How can a binder cover greasy side chains while also satisfying the charges beside them? This site on a stress-response A/B barrel domain-containing protein from Dothideomycetes mixes aromatic, aliphatic, basic and acidic residues across helices, strands and a loop.

The target: MPKIVRLTFFKIGDKDTIQEVIGLYSTLAQDATKDGKQYIQLSQASAPYEDHRNQGYNLMARCVFDSLTDMEYFDQADEVHAGIKKQLMPKFEARPLIIYSDMQ

The starting nanobody: EVQLVESGGGVVQPGGSLRLSCAASGFALDNYFTYWYRQAAGIERELIASIVGKSHKEYVDSVKGRFTISRDNSENTMYLQMNSLRAEDTGLYYCAATNDWTLFYDDPRYIKYWGQGTLVTVSS

The predicted pose of the binder on its target:
Amino acid sequence: MPKIVRLTFFKIGDKDTIQEVIGLYSTLAQDATKDGKQYIQLSQASAPYEDHRNQGYNLMARCVFDSLTDMEYFDQADEVHAGIKKQLMPKFEARPLIIYSDMQ
Amino acid sequence: EVQLVESGGGVVQPGGSLRLSCAASGFALDNYFTYWYRQAAGIERELIASIVGKSHKEYVDSVKGRFTISRDNSENTMYLQMNSLRAEDTGLYYCAATNDWTLFYDDPRYIKYWGQGTLVTVSS
């Protein structure tokens, strides 16, 4: 089964929150576990370059999983990700965009 | 313990107005994405309005310009002001909330907290 690449694009109005979240994503693959084992193959976030084509998105995250089941665990059960979710929740200026596909 | 309690439903004429309330307990509404859904008989719940983040409001086209969602954080209460009501607005109205934006795709199966609903009937 191909790995899953997941992209999340955010509109966040608070620059300090953006930098905090970049830091949280940078350690997420090391800190998050499923049945006591690391399961996130890659996790990173960044602020895109300024460009009007960004359509107001100013924070992006990329995660790679071995399976859709691992991505579902990431969304439904992972406690480290839950902390990131809590940090971002009051800071959104719009709905985040979540896109995922097979990674070739 | 999280609870959402709707009130303000009733019977109104076409063209009339109602204001629905959703009182929350056990959590602060401003830390959640909050929604109004409605359900007409025989159909699935339909998202009609939302507050995302601090104050970003979204509406489906069928209610735009007629309905206004709002929130009073000091009373921990969300409102839906419904104006220019039509017969097709008849249904059971639910408030809903989630603290999980990854399950946010407007799918009621992923909404964590629901009220019990308040009935709005628009009839002549």

All structures and outcomes here come from computation, and none has been checked by experiment. Numbering is sequential along each chain, with no antibody scheme. Each design edits the baseline, the best nanobody so far.

What does leucine in place of Val52, in CDR2, do?

Prediction: Binding is about unchanged. Both side chains rest against the target's Arg95, so the extra carbon seems to add little. The baseline keeps valine.

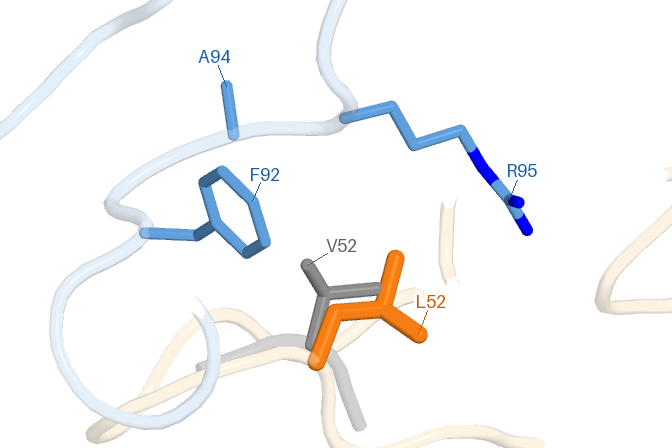
Leucine (orange) in place of Val52 (gray), with the target's Phe92, Ala94 and Arg95 (blue). Here and below, any dashes link polar atoms that lie close in one sampled model; only those that persist from model to model count as bonds in the text.

What follows from tyrosine in place of Phe104, in CDR3?

Prediction: Affinity is expected to stay similar. Phenylalanine lies against the target's Arg95, whereas tyrosine finds no lasting partner, suggesting that this contact is dispensable. The baseline stands.

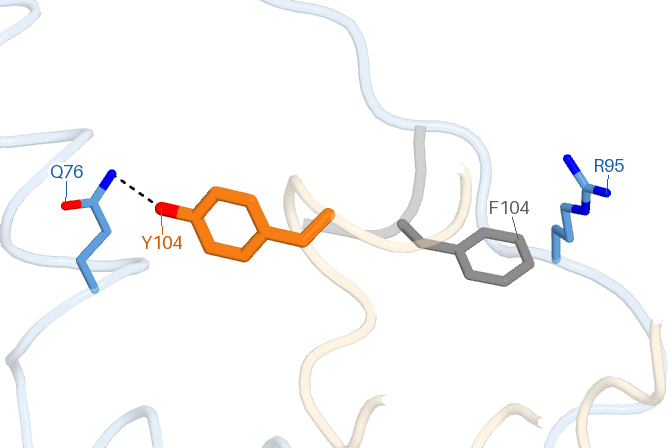
Tyrosine in place of Phe104, with the target's Gln76 and Arg95.

How does arginine in place of Glu58, in CDR2, fare?

Prediction: This design is predicted to bind more weakly, so Glu58 stays. Glutamate forms a salt bridge with the target's Arg95. The edited complex cannot be modelled reliably, but arginine plausibly turns attraction into repulsion.

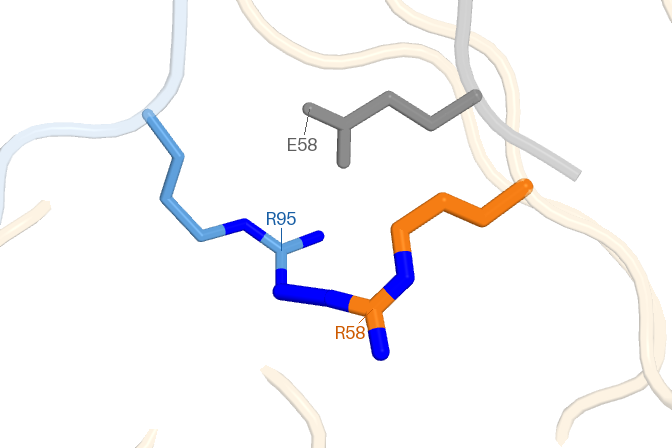
Arginine in place of Glu58, with the target's Arg95.

What about phenylalanine in place of Tyr105, in CDR3?

Prediction: Binding hardly shifts, and the edit is dropped. Tyrosine only grazes the target's Ile98. Phenylalanine makes no consistent contact, while the binder's Thr102 now meets Ile98.

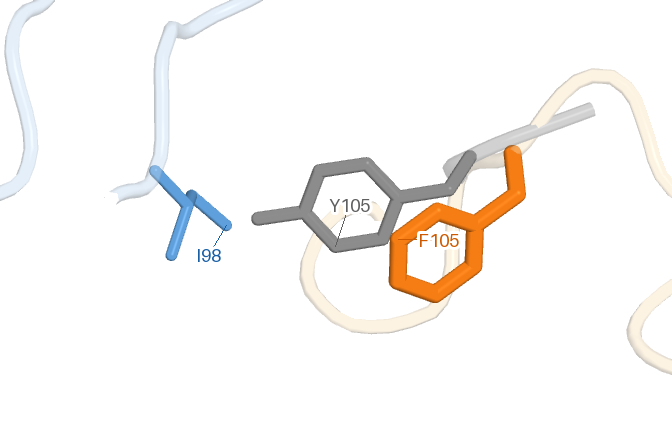
Phenylalanine in place of Tyr105, with the target's Ile98.

What happens with tyrosine in place of Phe33, in CDR1?

Prediction: The nanobody is expected to bind more weakly, so Phe33 remains. Its ring sits against the target's Met89 and Phe92. The new arrangement is uncertain, but these nonpolar neighbours may leave an added hydroxyl without a hydrogen-bond partner.

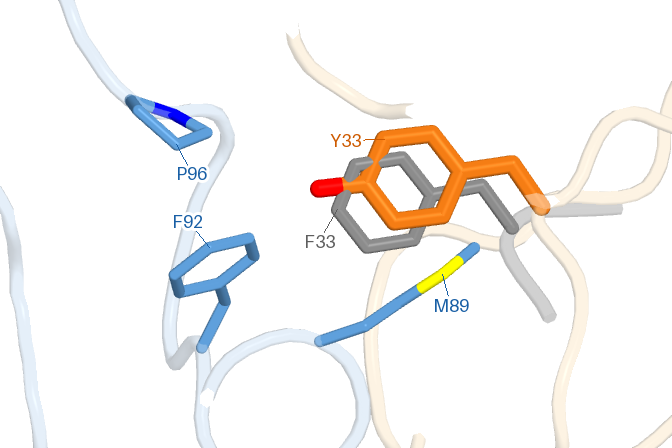
Tyrosine in place of Phe33, with the target's Met89, Phe92 and Pro96.

Does tryptophan in place of Phe104 alter binding?

Prediction: Affinity is much the same, and the baseline holds. The larger ring gives up the target's Arg95 and only brushes its Gln76 and Tyr100, again suggesting that this position contributes little.

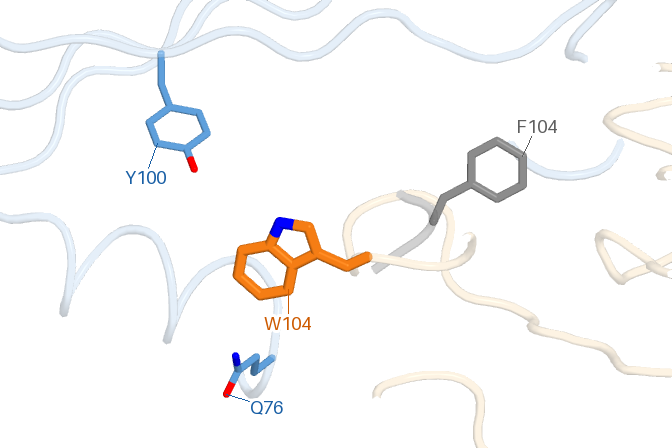
Tryptophan in place of Phe104, with the target's Gln76 and Tyr100 and the old binder overlaid on the new pose.

And tryptophan in place of Tyr105?

Prediction: Modelled binding stays level. Tryptophan trades a glancing contact with the target's Ile98 for packing against its Arg95. Aromatic rings can pair well with arginine, but no net benefit appears, so tyrosine stays.

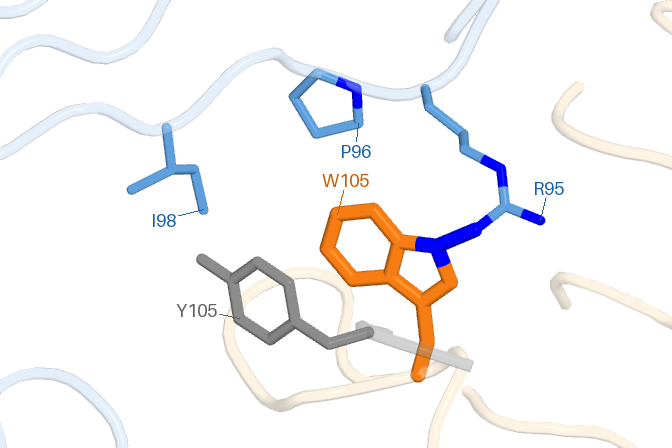
Tryptophan in place of Tyr105, with the target's Arg95, Pro96 and Ile98 and the old binder overlaid on the new pose.

What if CDR3 takes valine in place of Thr98, proline in place of Trp101 and glutamate in place of Tyr105?

Prediction: The design is predicted to bind more weakly and is set aside. Trp101 nestles among the target's Phe10, Lys85, Leu88, Met89, Phe92, Pro96 and Ile98 and hydrogen-bonds to the Lys85 backbone, while the binder's Thr98 and Tyr105 scarcely reach the target. Losing the large ring is a likely cause, but the edits come together and their geometry is uncertain.

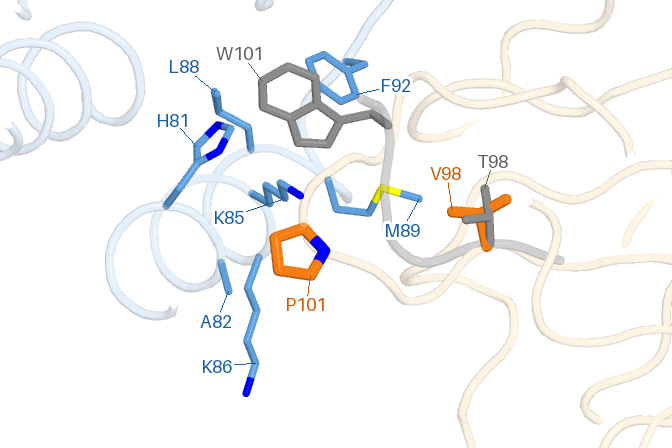
Proline in place of Trp101 and valine in place of Thr98, overlaid on the earlier pose, with target residues including Lys85, Leu88, Met89 and Phe92.

What comes of serine in place of Asp30 in CDR1, with isoleucine in place of Asn99 and tyrosine in place of Asp100 in CDR3?

Prediction: Computed binding is weaker, and the baseline stands. Position 30 still skims the target's Pro90, and Ile99 exchanges a faint touch on the target's Met89 for packing against Lys86. The new tyrosine makes only light contacts, forfeiting the salt bridge to the target's Lys85. The binder's Trp101 and Thr102 also lose their hydrogen bonds to that residue, and Trp101 leaves Met89. Disruption around the lysine probably outweighs the new packing, though no single edit can be blamed.

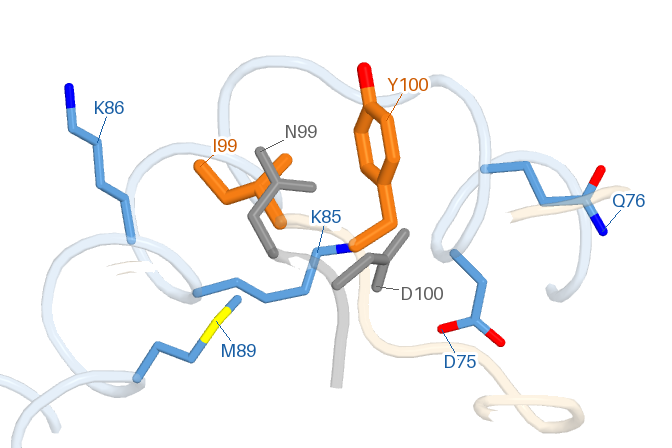
Tyrosine in place of Asp100 and isoleucine in place of Asn99, with target residues including Lys85, Lys86 and Met89.

How about asparagine in place of Ser50 in CDR2, plus arginine in place of Asp100 and leucine in place of Asp106 in CDR3?

Prediction: This combination is expected to bind far more weakly and is discarded. In the baseline, Asp100 pairs with the target's Lys85 and Asp106 with its Arg95, which the binder's Ser50 just reaches. No dependable structure emerges, but removing both salt bridges and adding positive charge near a lysine could explain the loss.

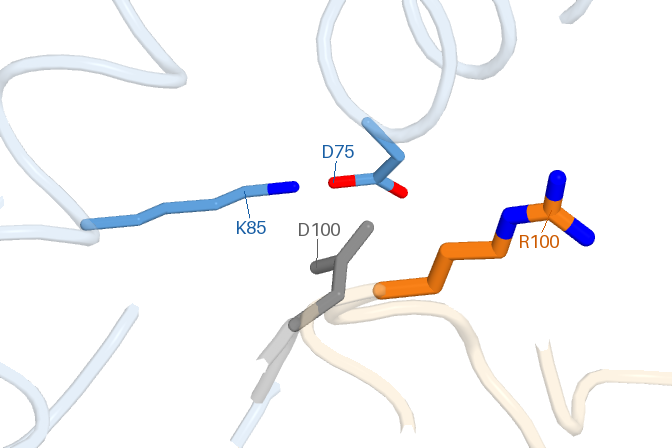
Arginine in place of Asp100, with the target's Asp75 and Lys85.

What does tyrosine in place of Trp101 do?

Prediction: The design is predicted to bind more tightly and becomes the baseline. Tyrosine retains the target's Phe10, Lys85, Leu88, Met89, Phe92 and Pro96 as neighbours, while losing the Ile98 contact and the backbone hydrogen bond. The smaller ring may fit more comfortably, but the contacts alone do not explain the gain.

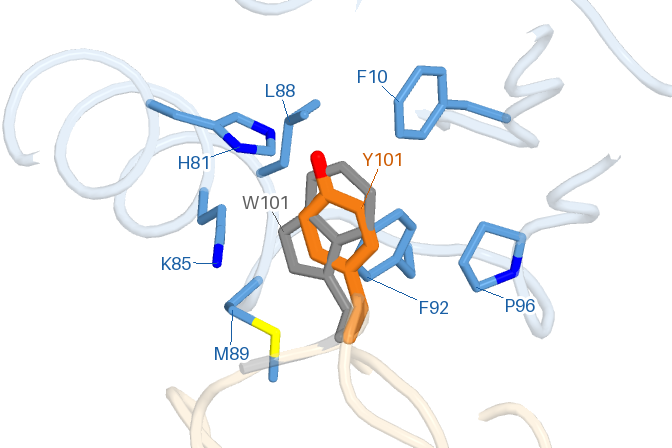
Tyrosine in place of Trp101, with target residues including Phe10, Lys85, Leu88, Met89, Phe92 and Pro96.

With Tyr101 carried forward, what follows from asparagine in place of neighbouring Thr102?

Prediction: The nanobody is modelled as binding far more weakly, so threonine stays. Both residues touch the target's Asp75 and hydrogen-bond to its Lys85, but only threonine also packs against that lysine. Its compact, branched shape may matter, although the contact change seems small for so large a loss.

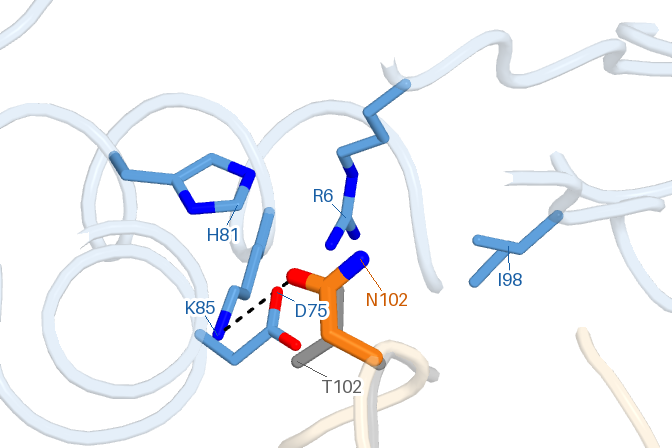
Asparagine in place of Thr102, with target residues including Asp75, Lys85 and Ile98.

What about proline in place of His56 in CDR2, with glutamate in place of Asp100 and tyrosine in place of Leu103 in CDR3?

Prediction: Expected binding is far weaker, and none is kept. In the baseline, His56 lies against the target's Glu93 and Ala94, Asp100 pairs with its Lys85, and Leu103 grazes its Gln76. Proline might distort CDR2, or the longer glutamate might misplace the charge, but the modelled complex is unreliable and the causes cannot be separated.

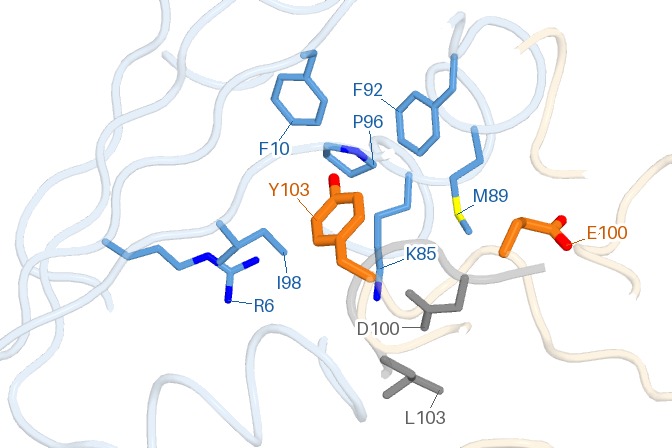
Tyrosine in place of Leu103 and glutamate in place of Asp100, with target residues including Arg6, Phe10 and Lys85.

What results from aspartate in place of Asn31 in CDR1, leucine in place of Val52 in CDR2 and arginine in place of Asp107 in CDR3?

Prediction: This design is computed to bind more tightly, and all three edits enter the baseline. Position 31 still brushes the target's Met89 and Pro90, position 52 still meets its Arg95, and position 107 has no stable partner before or after. The binder's Ser50 even loses a hydrogen bond to Arg95, so the contacts leave the gain unexplained. Leucine alone makes no clear difference in the starting nanobody, and no edit can take individual credit.

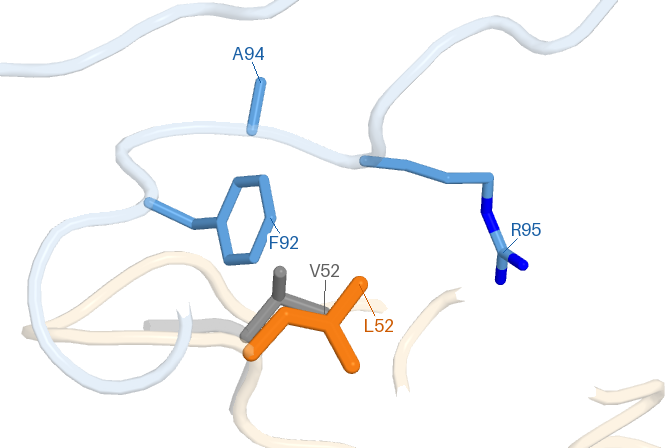
Leucine in place of Val52, with the target's Phe92, Ala94 and Arg95.

How does serine in place of the binder's Thr98 fare?

Prediction: Tighter binding is expected, and serine joins the baseline. Either residue only skims the target's Met89, but the binder's Leu103 now settles against the target's Asp75 and Gln76. Removing a methyl group may act indirectly by letting CDR3 shift.

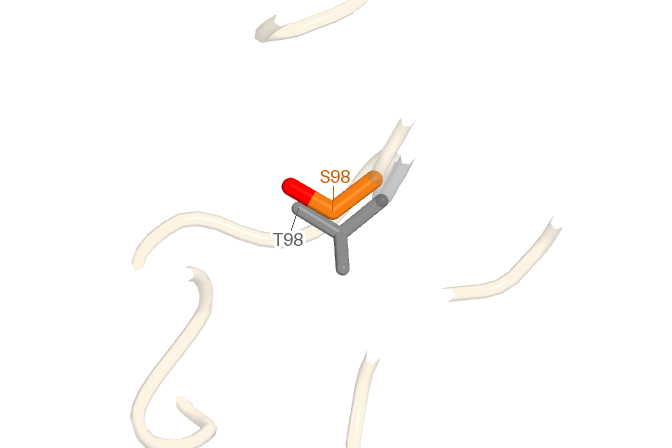
Serine in place of Thr98, with no target residue near enough to show.

What happens with threonine in place of Ser55 in CDR2, plus leucine in place of Tyr110 and aspartate in place of Lys112 in CDR3?

Prediction: The design is predicted to bind more weakly and is not adopted. Ser55 lightly touches the target's Phe92 and Glu93, whereas threonine hydrogen-bonds to the Glu93 backbone. The binder's Asp31 gains packing against the target's Pro90, and Phe33 against its Arg95 and Pro96. However, the binder's His56 parts from Glu93, and its Leu103 from Asp75 and Gln76. Positions 110 and 112 have no persistent target contact in either design but may support CDR3's shape, so the cause remains open.

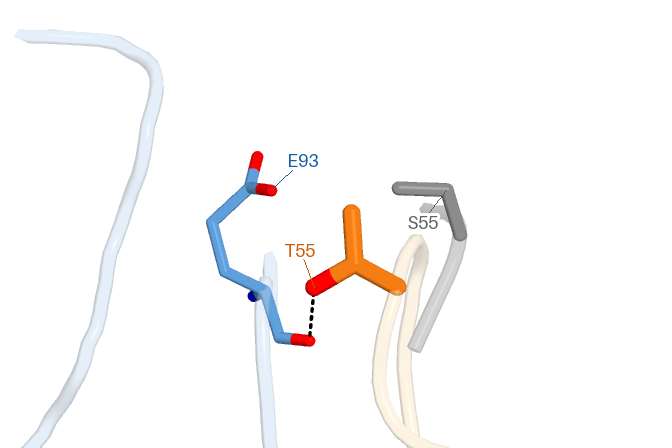
Threonine in place of Ser55, with the target's Glu93.

The best design overall carries Asp31, Leu52, Ser98, Tyr101 and Arg107. It is predicted to bind far more tightly than the starting nanobody, with a confidently modelled interface.

Its sequence: EVQLVESGGGVVQPGGSLRLSCAASGFALDDYFTYWYRQAAGIERELIASILGKSHKEYVDSVKGRFTISRDNSENTMYLQMNSLRAEDTGLYYCAASNDYTLFYDRPRYIKYWGQGTLVTVSS

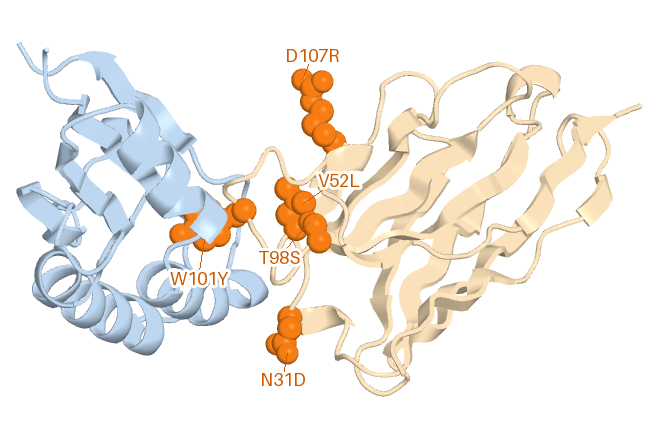
The whole final complex, with the target pale blue, the binder pale orange and the changed side chains as orange spheres.

The predictions favor a binder with an aromatic centre and acidic flanks. Tyrosine at 101 suits the target's patch around Phe10, Leu88, Met89, Phe92 and Pro96, with phenylalanine at 33 alongside. The target's Lys85 is best served by Asp100 and Thr102, and its Arg95 by Glu58 and Asp106. The binder's Leu52, His56 and Tyr105 also meet the target's loop, and Lys54 forms a backbone hydrogen bond with Phe92 there. A small serine is favored at binder position 98, while 104 and 105 tolerate other aromatics. The predictions argue against a hydroxyl on the ring at 33, asparagine at 102 and positive charge at 58, and, less specifically, against combinations that remove the ring at 101 or replace the aspartates facing the target's basic residues.